The target was a DUF2383 domain-containing protein from Aquisalinus, or possibly one domain of it.

Target sequence: MSTSEQTADKLNDVVSIMRDGVSFYNDAIEQVDDSSLNSVFRRYRDAKQTLVTDLSTAVSLRGQDPETDGTIVGTMREGYTKLKANLGDTGKSFVDELEEHEDHALHKVQDLLESDDTPTEAKAVLNRIYPEIKQLHDDMRDIKETYDA

The site spanned two helical stretches. One supplied S36, L37, S39, V40, R43 and Y44, and the other Q135, D139, R141, D142, I143, E145 and T146. The binder was a 94-residue minibinder that faced them with helices 3 and 4.

Starting binder: SPAMFELIDAVRELIARIKRGESPADIRAFLAEISRVADEVESSPDLTPSERRFLRLFREFDASGGQALDAELLLEVYGRRVEREYAAREAAAA

A model of the two together, with the target as the first chain:
């Protein structure tokens, strides 16, 4: 596998997770009845969509096809969240699970940045988006804490 | 910075006044006063990323006339984060 193909492969792993995020935030907006929380969910869905677009562009620039699907695990988590939300506090249920999603996304990017198997070219792209990934994680963690107080 | 904590406290009071249903004219007047404090803070050369984000969120909230619901929630989040980061830095310096 060429460096360009390896780079695109690693970036596509992240694209799949970002697509999970877009879907997850959309589900939350549809189910949750809190205007302030939904305004934040729309902001973060839009941020995730921008990440999908930016990473997909980077994949295309390396002559490869951007990932169009989310992950199987993400799809199962969304289904679980919808069931959990119907049984209790809908807003808290989605906040809890979205925080888990953002934690997963952050750790995936961190793992790729720390791995010797990740091409330098891929790390350059990931380092550029890392502040945004970190911000999304920290924000959801702190929003979750407002529900635990 | 003392001015930053003054700003955070003032924004909290602003949001509380909005929730209590104070008149738009009174809210606008208080917001103008907070904006002067925000100008002082923004001139500081040593703002942390969280402090800079708080200011940006405040400017969004101000520009919306207090209607940006996402900025309202995130102002509380970032205010607490700034305070927590300061406390951690103070503890590490001791």
């Amino acid at each position: 596998m060429s460096t360009s193909e390896q780079t695109a492969d690693k970036l596509n792993d992240v694209v799949s997770i970002m697509r999970d995020g877009v879907s997850f935030y959309n589900d939350a907006i549809e189910q949750v009845d809190d205007s302030s929380l939904n305004s934040v969910f729309r902001r973060y869905r839009d941020a995730k969509q921008t990440l999908v677009t930016d990473l997909s562009t980077a994949v295309s620039l390396r002559g490869q096809d951007p990932e169009t699907d989310g992950t199987i695990v993400g799809t199962m988590r969304e289904g679980y969240t919808k069931l959990k939300a119907n049984l209790g506090d809908t807003g808290k249920s989605f906040v809890d699970e979205l925080e888990e999603h953002e934690d997963h996304a952050l750790h995936k990017v961190q793992d790729l940045l720390e791995s010797d198997d990740t091409p330098t070219e891929a790390k350059a792209v990931l380092n550029r988006i890392y502040p945004e990934i970190k911000q999304l994680h920290d924000d959801m963690r702190d929003i979750k804490e407002t529900y635990d107080a | 910075s003392p001015a930053m904590f003054e700003l955070i406290d003032a924004v909290r009071e602003l949001i509380a006044r909005i929730k209590r249903g104070e008149s738009p004219a009174d809210i606008r007047a208080f917001l103008a006063e907070i904006s002067r404090v925000a100008d002082e803070v923004e001139s500081s050369p040593d703002l942390t990323p969280s402090e800079r984000r708080f200011l940006r969120l405040f400017r969004e909230f101000d520009a919306s006339g207090g209607q940006a619901l996402d900025a309202e929630l995130l102002l509380e989040v970032y205010g607490r984060r700034v305070e927590r980061e300061y406390a951690a830095r103070e503890a590490a310096a001791a």

All structures were computer predictions, and each effect came from comparing modelled interfaces, with nothing measured. Every mutation was on the binder, and each variant was made from the running best and judged against it.

## Variant 1: L69I

L69I, in helix 4, lowered predicted affinity. The leucine had rested against target S35 and S36, and with isoleucine the model could not place the binder reliably. Branching closer to the backbone may have fitted poorly here.

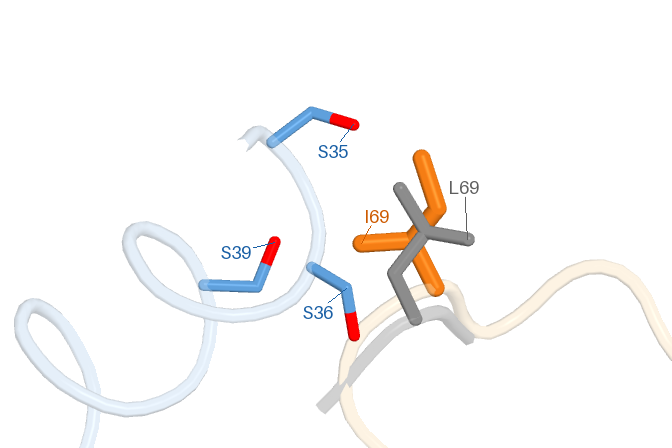
L69I beside target S35, S36 and S39, with the old side chain gray, the new one orange and target residues blue. These views use one predicted model apiece and draw its polar contacts as dashes; only those that persist from model to model count as bonds in the text.

## Variant 2: L74I

With L74I, the binder was far less likely to bind, by the model. L74, in helix 4, had lain against target R43, whereas the variant found no convincing position. The two residues are similarly hydrophobic, which points to shape or isoleucine's weaker preference for helices.

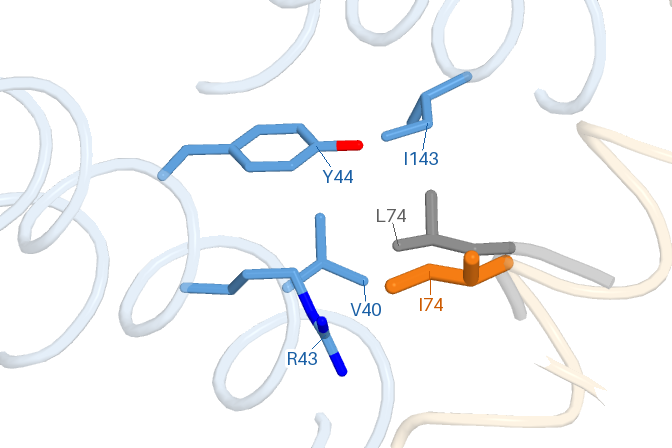
L74I with target V40, R43, Y44 and I143.

## Variant 3: Y78I

Y78I was predicted to boost binding and became the running best. The helix 4 tyrosine had pressed against target D139 and hydrogen-bonded to it, while isoleucine only grazed it. However, binder R53 gained a salt bridge to D139, and binder D70 added contacts with target S39 and R43. Removing the ring may have let the surfaces settle together.

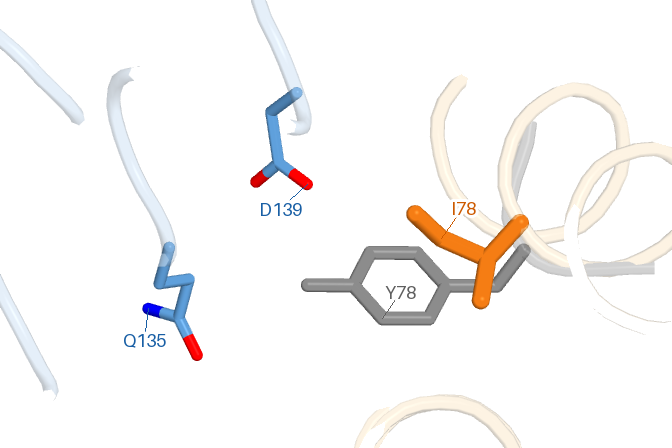
Y78I near target Q135 and D139.

## Variant 4: L73F

The modelled interface improved with L73F, which was carried forward. This helix 4 leucine had contacted target S36, V40 and I143, and phenylalanine kept those contacts while also reaching L37. The larger ring probably filled the hydrophobic patch between the target's helices more fully.

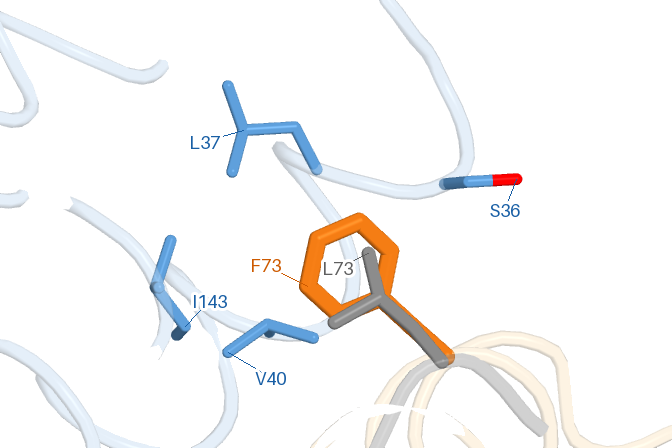
L73F among target S36, L37, V40 and I143.

## Variant 5: R81Q

R81Q made the modelled interaction much weaker. From helix 4, the arginine had formed salt bridges with target D139 and D142 and a hydrogen bond to the backbone of D138. With neutral glutamine, the binder's placement became uncertain. Attraction to this acidic patch apparently outweighed any repulsion from nearby target R141.

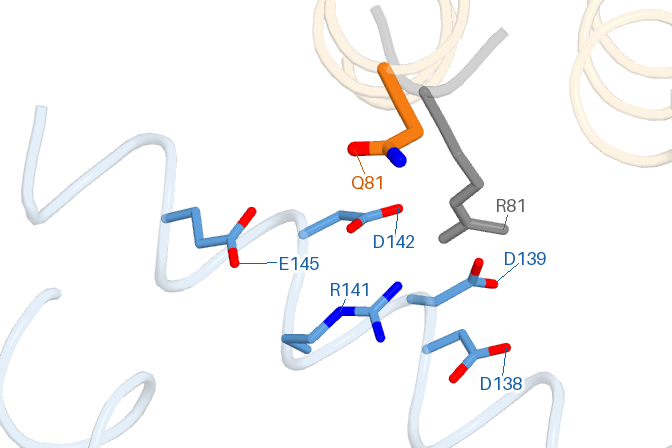
R81Q with target D138, D139, R141, D142 and E145.

## Variant 6: E72Q, G79L and R80K

Together, E72Q, G79L and R80K raised predicted affinity, and all three helix 4 mutations joined the running best. Positions 72 and 79 had no lasting target contact before or after, and position 80 only brushed target T146 in both designs.

Elsewhere, binder L74 gained contact with target I143, binder V77 met T146, and binder R81 formed a salt bridge with E145. Hydrogen bonds to target Q135 and D138 were lost, as was packing against S35. Replacing glycine may have steadied the helix, but no single mutation can be credited.

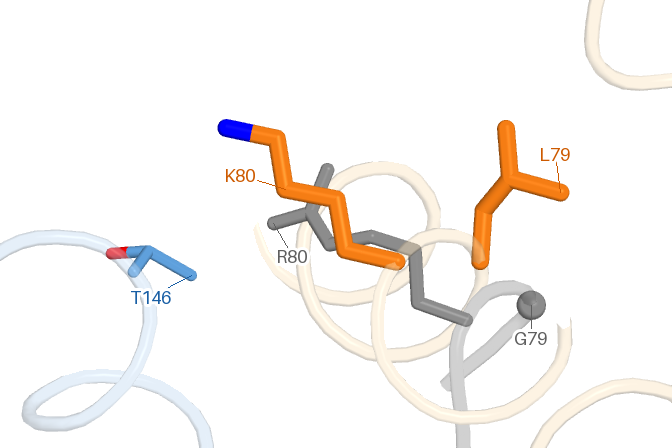
R80K and G79L with target T146.

## Variant 7: R84W

R84W was predicted to diminish binding. The arginine, farther along helix 4, had paired with target E145, whereas tryptophan made no consistent contact. Its bulk seemed no substitute for a salt bridge.

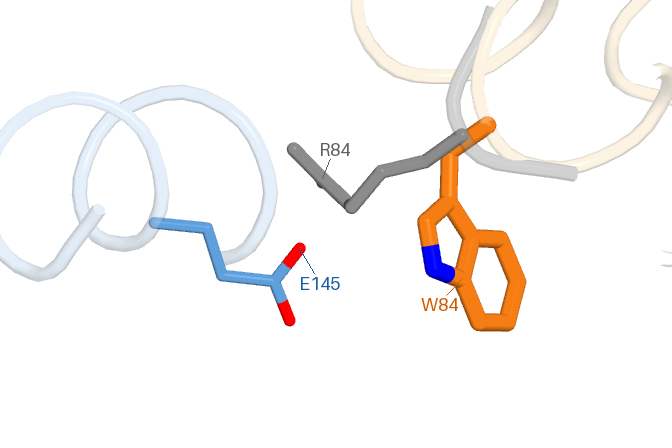
R84W and target E145.

## Variant 8: A71K, F73Y and V77A

The modelled interface deteriorated sharply under A71K, F73Y and V77A, all in helix 4. Lysine put a positive charge near target R43, which alanine had hardly touched. Tyrosine kept phenylalanine's contacts but brought a hydroxyl to a largely hydrophobic patch. Alanine at 77 retained target D142 and I143 but lost T146. Any of these could have contributed, and a new salt bridge from binder R53 to target D142 was evidently not enough to compensate.

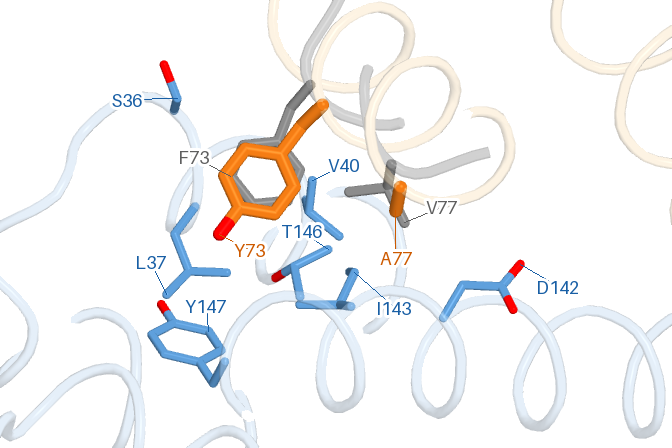
F73Y and V77A with target S36, L37, V40, D142, I143, T146 and Y147.

## Variant 9: L69Y, L74T and R81K

Combining L69Y, L74T and R81K left predicted affinity far lower, with no dependable placement of the binder. In the running best, L69 had skimmed target S36 and S39, L74 had nestled against V40, R43, Y44 and I143, and R81 had paired with D142 and E145. Tyrosine added bulk, threonine offered less hydrophobic surface, and lysine kept the charge without arginine's broad hydrogen-bonding group. Their effects could not be separated.

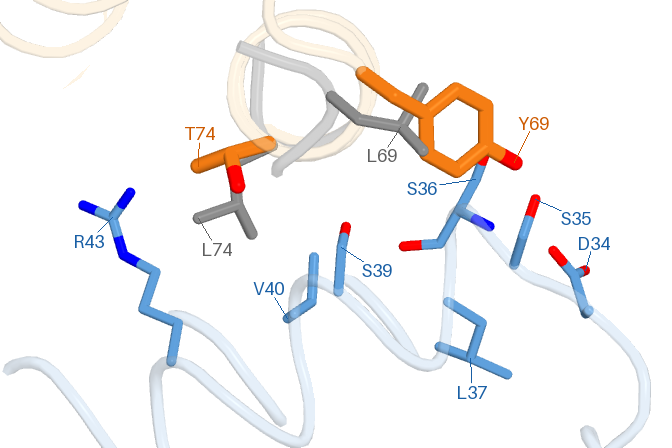
L74T and L69Y, laid onto the earlier design's pose, near target S36, S39, V40 and R43.

## Variant 10: D70M

By the model, D70M made binding much less likely. This helix 4 aspartate had formed a salt bridge with target R43, made a backbone hydrogen bond with S39 and packed against both of them and V40. The methionine variant could not be placed with confidence, plausibly because it lacked the charge that paired with R43.

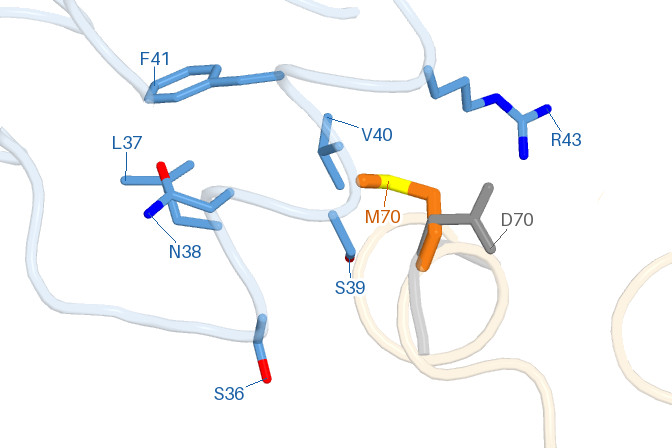
D70M, laid onto the earlier design's pose, near target S39, V40 and R43.

## Variant 11: R81Q

R81Q, tried again on the updated running best, was predicted to diminish binding greatly. Arginine's salt bridges to target D142 and E145 gave way to a glancing contact with E145. Binder R53 picked up D142, but that apparently could not replace a positive charge at 81.

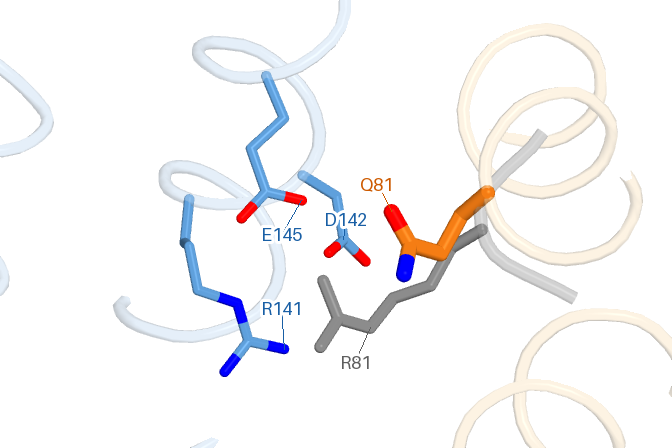
R81Q beside target R141, D142 and E145.

## Variant 12: R81H

With R81H, the modelled interaction got far weaker. Histidine still touched target D142 and E145 and hydrogen-bonded to the D142 backbone. Yet arginine's salt bridges vanished, along with the one from binder R84 to E145. A shorter, mostly neutral side chain seemed ill suited to these acids.

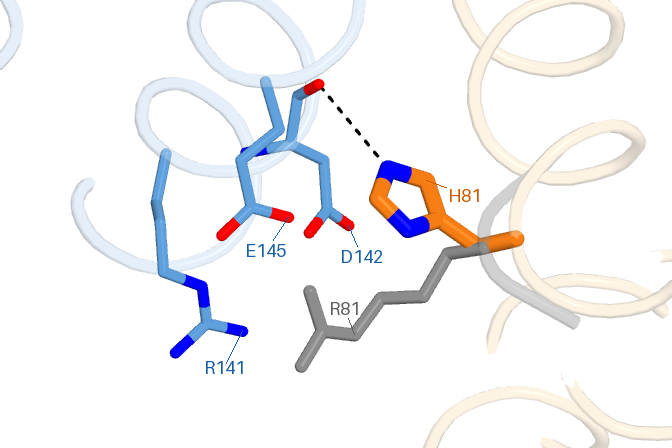
R81H beside target R141, D142 and E145.

## Variant 13: A71S

A71S left predicted affinity about the same and was not kept. Alanine and serine both made only marginal contact with target R43, suggesting that this helix 4 position had room for either small residue.

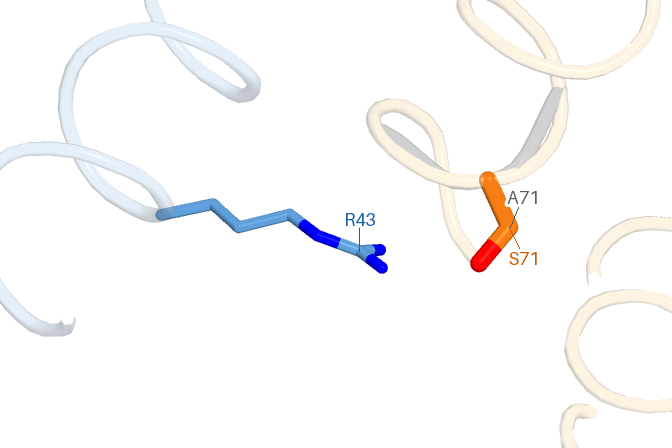
A71S next to target R43.

## Variant 14: L69F

L69F weakened the modelled interaction. Leucine had lightly touched target S36 and S39, and phenylalanine grazed only S39. Such faint contacts do not explain the result well, although leucine had also fared better than isoleucine here.

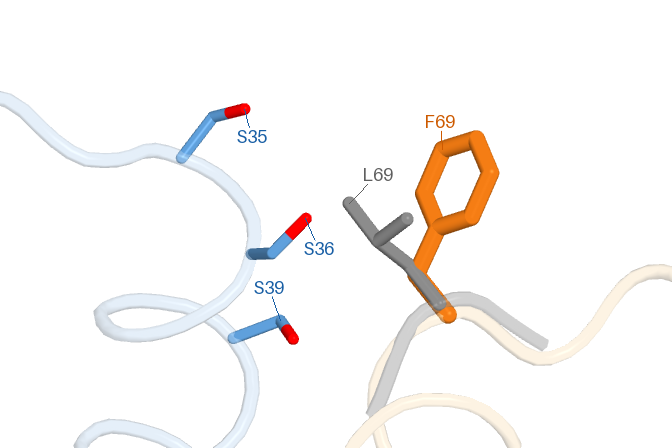
L69F with target S35, S36 and S39.

## Variant 15: I78K

After I78K, the binder was about as likely to bind, by the model, so isoleucine stayed. It had scarcely reached target D142, while lysine formed salt bridges with D139 and D142, and binder R53 gained a hydrogen bond to Q135. The cost of pulling water away from the charges may have cancelled the benefit.

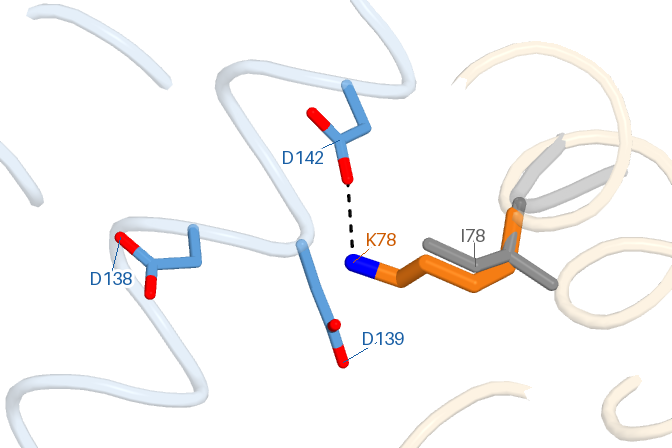
I78K near target D138, D139 and D142.

## Variant 16: F73T

Predicted affinity was lower with F73T. Threonine kept contact with target S36 and V40 but lost L37 and I143. As with the earlier comparison to leucine, this suggested that the patch favored a large hydrophobic side chain.

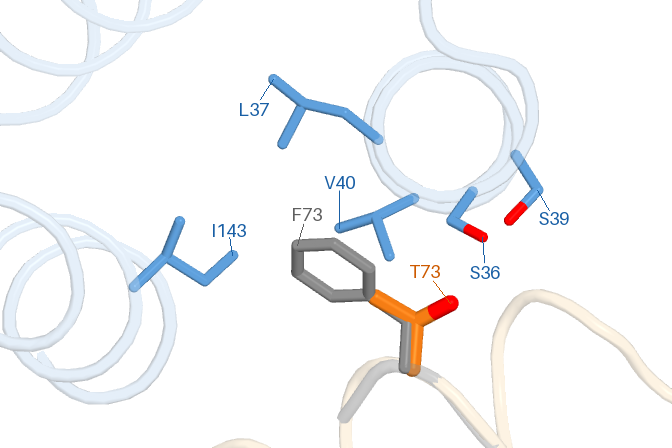
F73T among target S36, L37, S39, V40 and I143.

## Variant 17: R56K

R56K, in helix 3, left predicted binding essentially unchanged and was not adopted. Arginine had hydrogen-bonded to target Q135, and lysine had no persistent contact, so that bond probably contributed little.

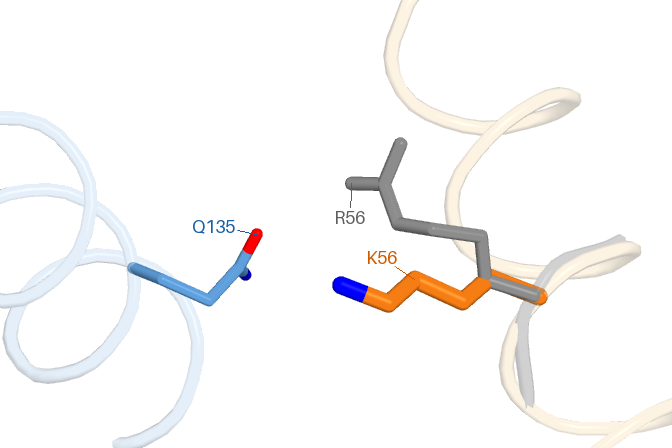
R56K and target Q135.

## The final design

The best design overall was variant 6, carrying E72Q, L73F, Y78I, G79L and R80K. Its predicted affinity was far higher than the starting binder's, and its interface was modelled with confidence.

Final binder: SPAMFELIDAVRELIARIKRGESPADIRAFLAEISRVADEVESSPDLTPSERRFLRLFREFDASGGQALDAQFLLEVILKRVEREYAAREAAAA

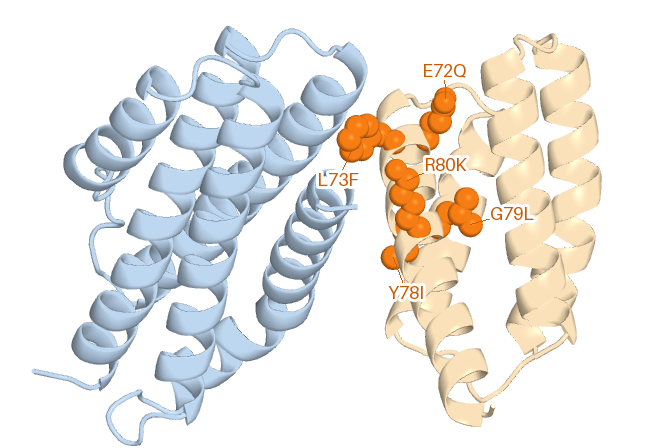
The final complex, with the target pale blue, the binder pale orange and side chains that differ from the start as orange spheres.

## What this target wants

The predictions favored a helix with a hydrophobic center and matched charges on either side. In the center, binder F73 and L74 covered target V40 and I143, with V77 extending to T146. Phenylalanine did best at 73, and leucine far outperformed isoleucine at 74.

On one side, the model favored an acid at binder position 70, facing target R43 alongside binder E60, which was never varied. On the other, it favored arginine at 84 and especially 81, facing the acidic patch of target D142 and E145.

The changes to avoid, by these predictions, were removing the charge at 70, 81 or 84, shrinking F73, and replacing L69 or L74. Binder position 78 did better with isoleucine than tyrosine, and adding salt bridges there brought no clear predicted gain.